Researcher: The target is bacterial phosphoglycolate phosphatase.

Target sequence: MLKKECLVSIKLAIFDFDGTIADTRKAIVAAKQKTMRQMGLEVADERTCASTIGFSAKTGFEMIYPQLEEQKIDECVTIYRQEFEQIRKLMPPEIFPDVKDVLERLNQTQVVTTIASSRNTPSLKGFLDDMGIAEYFPYILGGNDTGKLKPDPEPVLKTLEELGYNACEALVIGDMPMDVAMGKNAGTHTCGVTYGNASRQQLEDAGAGYIIDSMRELIEVIDRI

Starting minibinder sequence: GRSTLEALMRILQLGRHIRQAKRRGVPPFTDEVRAEVEAFLEREAQNPDNRVMAEAVLNFLRQ

Predicted structure:
């Protein structure tokens, strides 16, 4: 938990994407299950598929199928990306409630908004363009943009360095324990959202500094810091 | 602190280690360490958040 000596207003908000900004759960689970069927693997249930959201696609399949050789895991990832794009066209994921309004309000109050996501960078950029919110993010990092992934602090540290902010001026917002751990490892404030892919208990166990039930509450959190 | 995330990351690392050992044709653990790993995985299999992954690695180890 950050201490008294870092009592400055928040100037930078670093968001996760999947499960935080965009409701991608159904599309991801459908794409993973379709991939598993196509590969002839035992199809994992929704809860299991969803528990891998927030990790890279490769790590997610590796977690479910530790017995598969790396070449087979890579094949899963290739098929998954193809299936996800087809499903995305049929069932486009939507922005969570209040997210667009919150981004606008943060912009108006001079809080810089950025993204740090495990999602591959081309896919992330495509979503931001399609959703009409790319203008709010002068800096983004996808899974392709760092050598280390969540919960390693590298994505946050890179963002802080590039934009010129101290960790105590930043708030990391995400829906998974690894987002909270990433922010804590970088020394930022942290906020977990309960409407995504992890339970409130998981966010509490990860040591989230703040936990909110809707994105609209983020404004009050930032004001209280 | 002992968090669900820490346990999940350990399960992932164990799976990777076992895969590498099997590729090399060598035991992944000594008998004593194997007993400790199995006890850990069996314990995590009682945690609904980690159960499927813990069971998958445990089954893989036992193959």

Modeller: Every structure and binding effect here is computed by a predictive model, not measured.

Researcher: The first candidate changes the binder's arginine 19 to valine. On helix 1, this arginine forms a salt bridge with target Glu62 and a hydrogen bond to the backbone of target Pro66. What happens?

Modeller: Predicted binding is greatly reduced, with no reliable placement of the binder. Valine is short and nonpolar and can make neither interaction, which probably explains the loss. The starting design remains our template, the best so far.

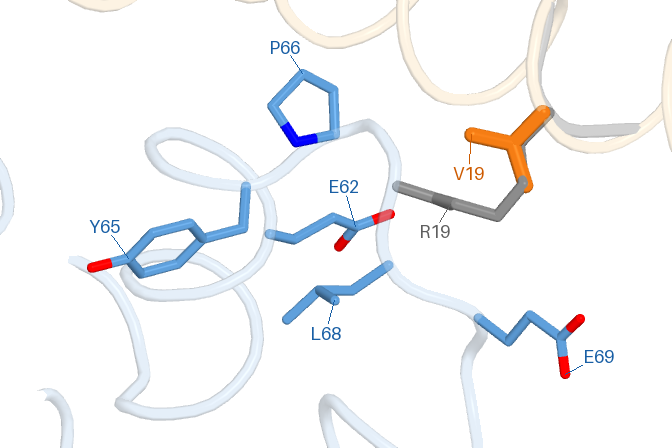
Arginine 19 to valine, overlaid on the template's pose near target Glu62 and Pro66, with the old side chain gray, the new one orange and target residues blue. The close-ups each come from a single predicted structure, whose polar contacts are dashed; the text follows the consensus of the predictions, so the two can differ.

Researcher: What about aspartate 49 to leucine with phenylalanine 60 to threonine? Asp49, in a binder loop, pairs with target Arg47, while Phe60 on helix 3 rests against target Pro66 and Gln67.

Modeller: The modelled interaction gets much weaker, and the pose becomes uncertain. A salt bridge and a broad aromatic surface disappear together, so neither change can be blamed alone.

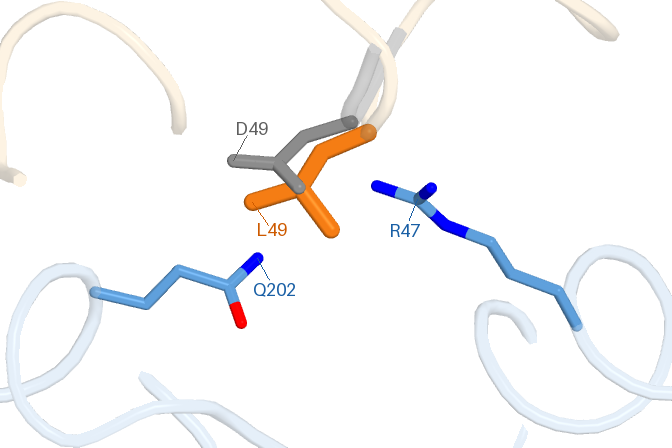
Aspartate 49 to leucine, overlaid on the template's pose near target Arg47 and Gln202.

Researcher: At those same contacts, how do aspartate 49 to tyrosine and phenylalanine 60 to tyrosine fare?

Modeller: Predicted binding is about unchanged, so the template stays. Tyr49 hydrogen-bonds to target Ser199 and touches target Gln202, while Tyr60 keeps the old ring's contacts. The salt bridge seems replaceable, and the ring at 60 may matter more.

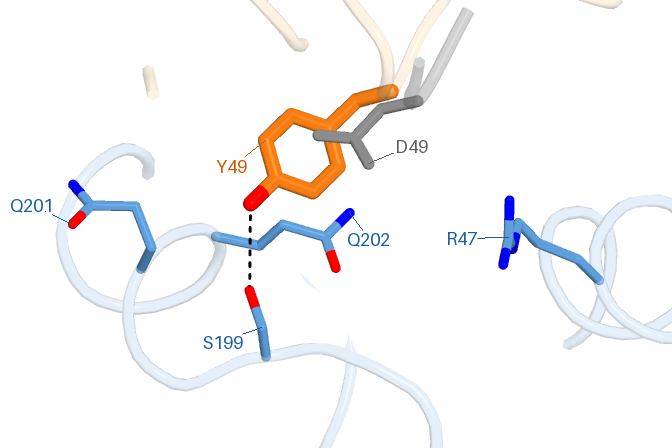
Aspartate 49 to tyrosine, with target Arg47, Ser199 and Gln202.

Researcher: And arginine 10 to leucine? That helix 1 residue has no lasting contact with the target.

Modeller: Predicted binding is improved, and Leu10 enters the template. The leucine makes no steady contact either, so the interface does not explain the gain.

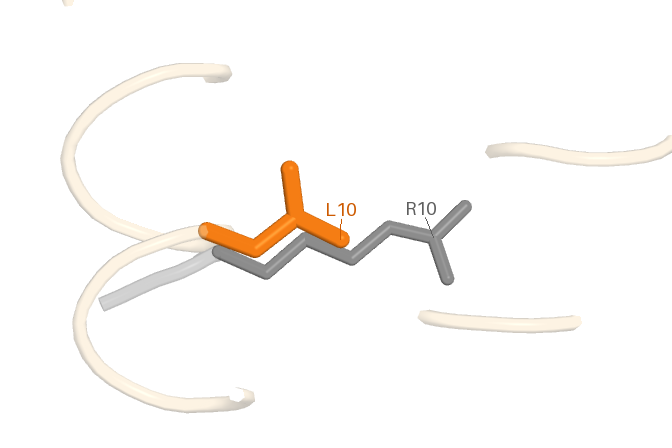
Arginine 10 to leucine, with no target residue close enough to draw.

Researcher: What does aspartate 49 to glutamate do, given the aspartate's salt bridge with target Arg47?

Modeller: It leaves the modelled interaction much the same and is not kept. Glu49 touches and hydrogen-bonds to target Gln202 instead, apparently an even trade.

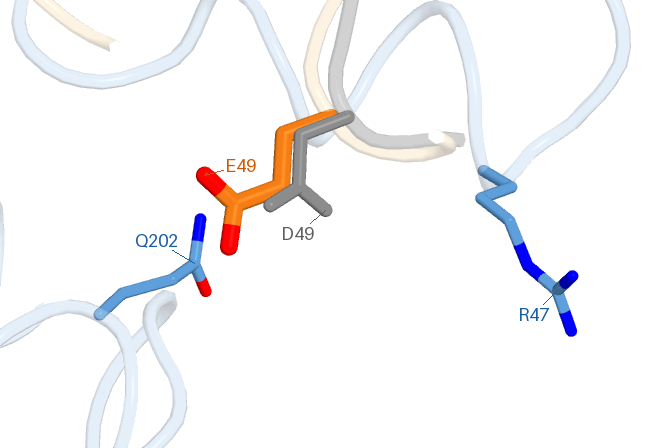
Aspartate 49 to glutamate, with target Arg47 and Gln202.

Researcher: Next are leucine 5 to valine and leucine 12 to phenylalanine, both on helix 1. Leu5 lies against target Pro177 and Met178, and Leu12 against target Glu62 and Met63.

Modeller: Together they reduce predicted binding. Both positions keep their partners, with Val5 adding target Pro151 and Phe12 adding target Thr59, so lost contacts are not the explanation. Valine's lower preference for helices or the ring's bulk could be responsible.

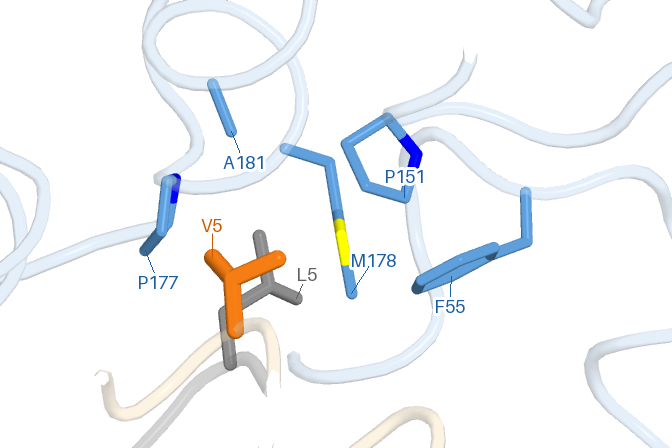
Leucine 5 to valine, with target Pro151, Pro177 and Met178.

Researcher: How about alanine 56 to isoleucine, where helix 3 meets target Pro66?

Modeller: The modelled interaction gets weaker. Ile56 still meets that proline, but binder Leu8, Met9 and Leu12 lose contact with target Met63, Phe55 and Glu62, respectively. The larger side chain may nudge helix 1 out of place.

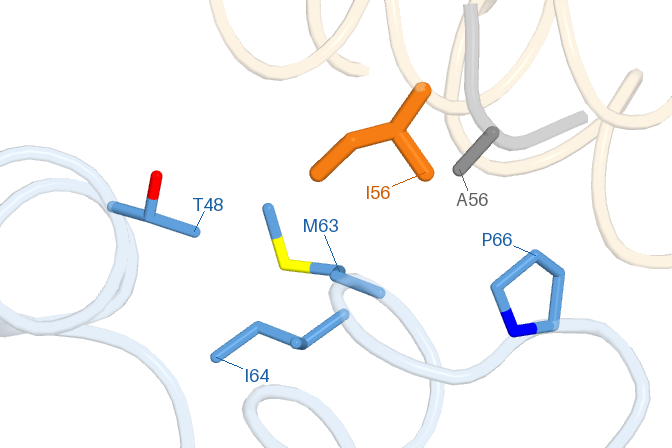
Alanine 56 to isoleucine, with target Met63, Ile64 and Pro66.

Researcher: And leucine 5 to proline, at the contact with target Pro177 and Met178?

Modeller: Predicted binding falls sharply, and no dependable pose emerges. Proline lacks a backbone amide hydrogen and leucine's reach, so it may both distort the start of helix 1 and leave this nonpolar patch uncovered.

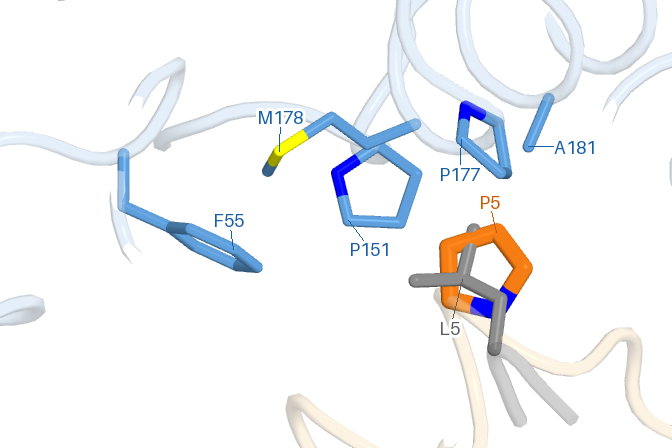
Leucine 5 to proline, with target Pro151, Pro177 and Met178.

Researcher: Another candidate combines glycine 15 to tyrosine with arginine 51 to tyrosine. Gly15 on helix 1 only grazes target Pro66, and Arg51 on helix 3 has no regular target partner.

Modeller: This makes the modelled interaction far weaker, leaving the binder's position unclear. There may be no room for a ring where glycine faces the target, although the change at 51 could also contribute.

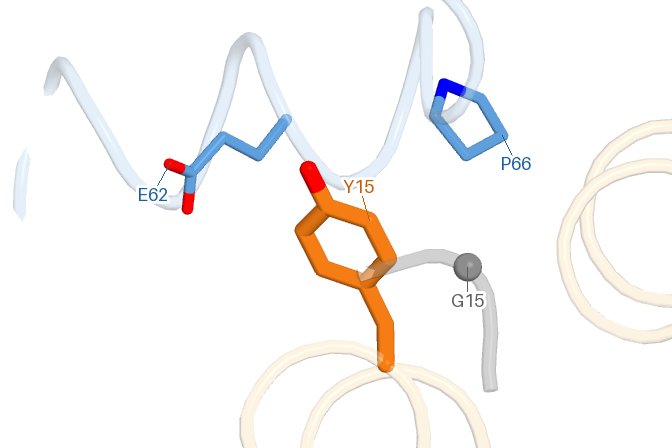
Glycine 15 to tyrosine, with target Glu62 and Pro66.

Researcher: What does arginine 19 to valine do with Leu10 in place? The arginine still holds target Glu62 and the backbone of target Pro66.

Modeller: Predicted binding is again greatly reduced, without a trustworthy pose. Leu10 apparently cannot make up for those polar interactions.

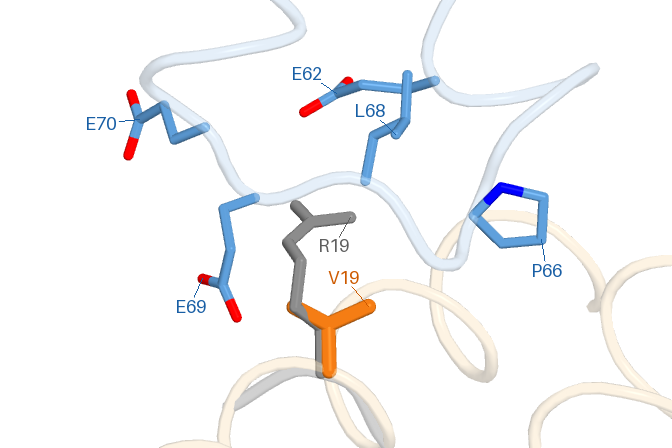
Arginine 19 to valine, overlaid on the template's pose near target Glu62 and Pro66.

Researcher: Suppose we change that same arginine 19 to tyrosine, along with leucine 8 to isoleucine. Leu8 on helix 1 sits against target Phe55 and Met63.

Modeller: The modelled interaction gets much weaker, and the binder cannot be placed with confidence. Tyrosine can hydrogen-bond but lacks the positive charge that suits target Glu62. That fits the valine results, though Ile8 may share the blame.

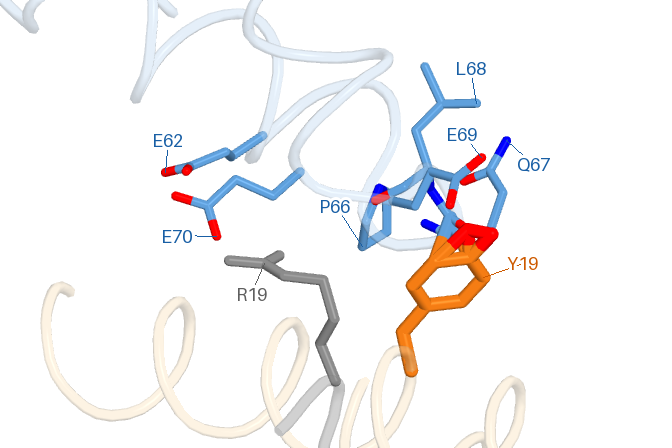
Arginine 19 to tyrosine, with target Glu62, Pro66 and Gln67.

Researcher: Binder Met53 on helix 3 touches target Met63. What comes of methionine 53 to glutamine?

Modeller: Predicted binding is essentially unchanged, and the template keeps methionine. Gln53 retains the contact and hydrogen-bonds to target Ser51, while binder Arg23 gains a salt bridge with target Glu69. These gains may only offset the cost of taking polar groups out of water.

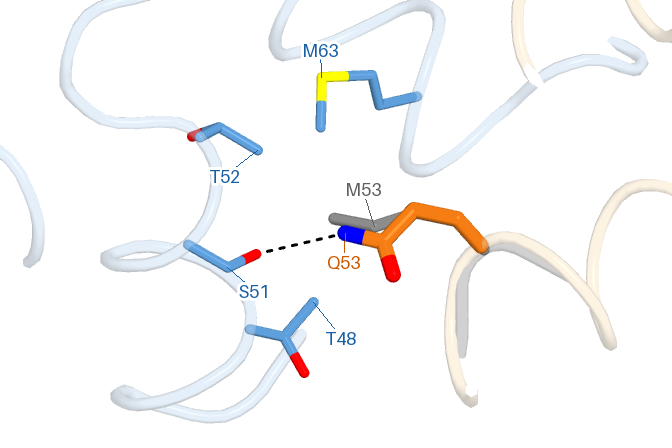
Methionine 53 to glutamine, with target Ser51 and Met63.

Researcher: And methionine 53 to phenylalanine, at that same contact with target Met63?

Modeller: The modelled interaction gets much stronger, and this candidate becomes the template. Phe53 spreads across target Thr48, Ser51, Thr52 and Met63. Binder Leu12 moves from target Glu62 and Met63 to Thr59, and binder Val52 eases off target Thr48. The rigid ring probably fills the space between these helical target residues better than a flexible chain does.

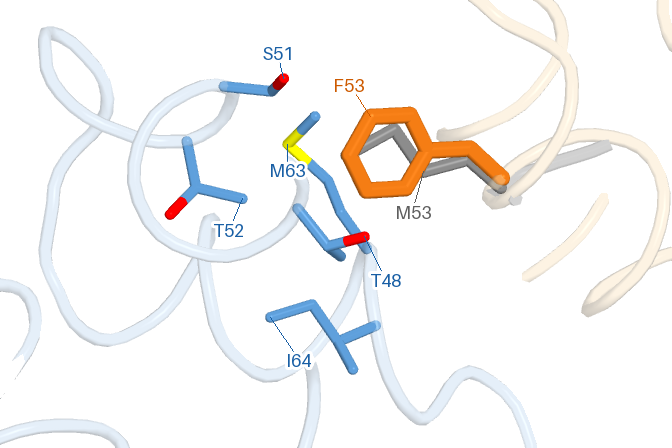
Methionine 53 to phenylalanine, with target Thr48, Ser51, Thr52 and Met63.

Researcher: What about aspartate 31 to proline, at a helix 2 position with no consistent target contact?

Modeller: Predicted binding stays about level, and the change is not carried forward. Pro31 also stays off the target. It may be tolerated because it lies near the start of a helix outside the interface.

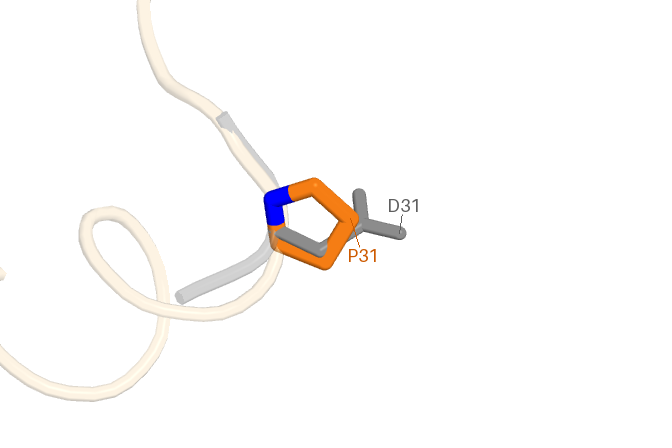
Aspartate 31 to proline, with no target residue close enough to draw.

Researcher: Now take valine 52 to lysine with phenylalanine 53 to tryptophan. Val52 just brushes target Thr48, while Phe53 covers target Thr48, Ser51, Thr52 and Met63.

Modeller: The pair reduces predicted binding. Lys52 rests on target Thr48, and Trp53 adds target Ile64 to the ring's contacts. However, binder Leu5, Met9 and Leu12 lose target Pro177, Phe55 and Thr59, respectively. Extra bulk from either change may lever helix 1 away.

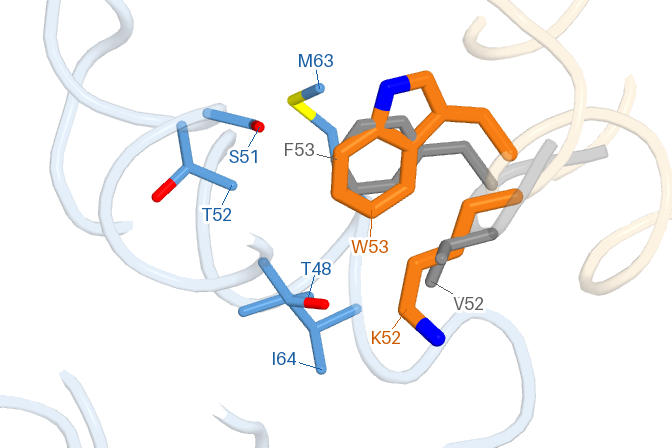
Phenylalanine 53 to tryptophan and valine 52 to lysine, with target Thr48, Met63 and Ile64.

Researcher: Arg16 on binder helix 1 also forms a salt bridge with target Glu62. How does arginine 16 to tyrosine fare?

Modeller: The modelled interaction gets weaker, and the pose shifts. Tyr16 lies against target Thr59, Glu62 and Met63. Binder Glu6 and Leu8 find new contacts, but Leu5 leaves target Pro151, Pro177 and Met178. The salt bridge probably helps keep helix 1 aligned.

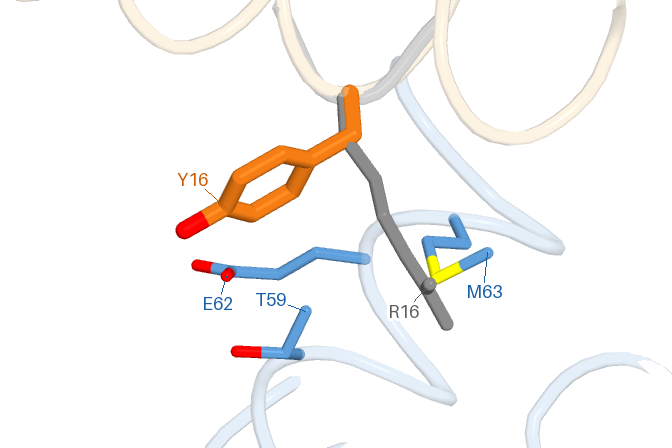
Arginine 16 to tyrosine, with the old binder overlaid on the new pose near target Thr59, Glu62 and Met63.

Researcher: What about leucine 12 to isoleucine with arginine 24 to glutamate? Leu12 now touches target Thr59, while Arg24, further along helix 1, has no stable target contact.

Modeller: Predicted binding is improved, and both changes join the template. Ile12 reaches target Phe55 and Met63 as well as Thr59, while Glu24 still has no steady partner. Isoleucine's branching may suit this largely nonpolar patch, but its effect cannot be separated from the charge reversal at 24.

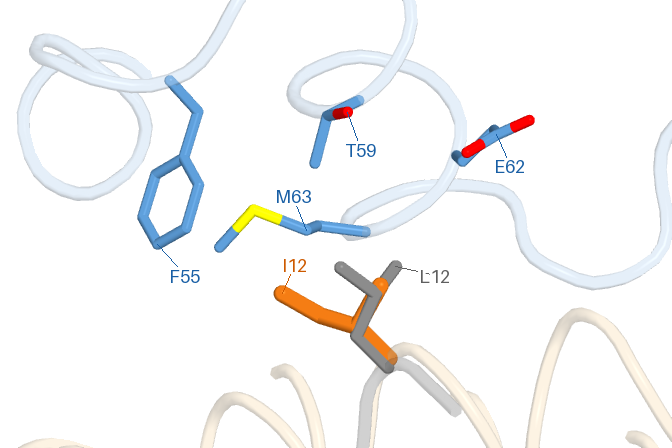
Leucine 12 to isoleucine, with target Phe55, Thr59 and Met63.

Researcher: In this template, binder Asp49 hydrogen-bonds to target Gln202. What does aspartate 49 to glutamate do here?

Modeller: The modelled interaction hardly changes, so aspartate stays. Glu49 touches target Gln202 without the hydrogen bond, suggesting that this bond contributes little.

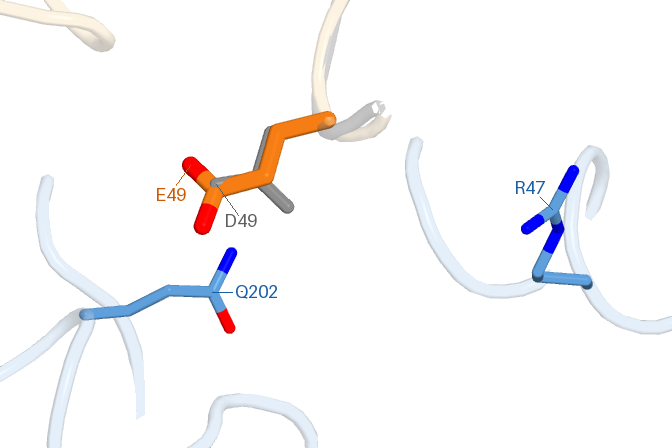
Aspartate 49 to glutamate, with target Arg47 and Gln202.

Researcher: Which candidate is best overall?

Modeller: The one carrying arginine 10 to leucine, leucine 12 to isoleucine, arginine 24 to glutamate and methionine 53 to phenylalanine. Its predicted binding is greatly improved over the start, and its interface is modelled with confidence.

Its sequence: GRSTLEALMLIIQLGRHIRQAKREGVPPFTDEVRAEVEAFLEREAQNPDNRVFAEAVLNFLRQ

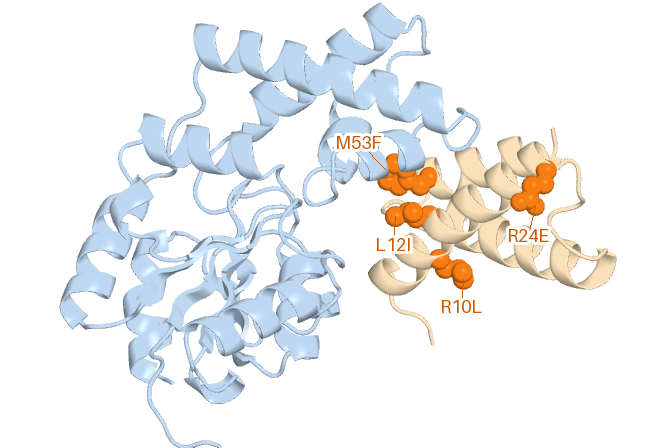
The whole final complex, with the target pale blue, the binder pale orange and side chains that differ from the start as orange spheres.

Researcher: So what does this target want from a binder?

Modeller: On helix 1, the predictions favor a nonpolar face followed by two arginines. Leu5 covers target Pro151, Pro177 and Met178, while Leu8, Met9 and Ile12 gather around target Phe55. Arg16 and Arg19 both pair with target Glu62, and Arg19 also hydrogen-bonds to the backbone of target Pro66.

On helix 3, they favor phenylalanine at 53, against target Thr48, Ser51, Thr52 and Met63. Around target Pro66 sit a small Ala56, Val57 and a residue at 60 that is probably best kept aromatic. Loop position 49 accepts aspartate, glutamate or apparently tyrosine. Outside the contacts, Leu10 is favored for unclear reasons, and Glu24 is supported only alongside Ile12.

The predictions argue against replacing Arg16 or Arg19, putting proline at 5, or enlarging 56 to isoleucine. Paired changes also suggest caution with extra bulk at 15, 52 and 53. A larger side chain can add a local contact while costing others across the interface.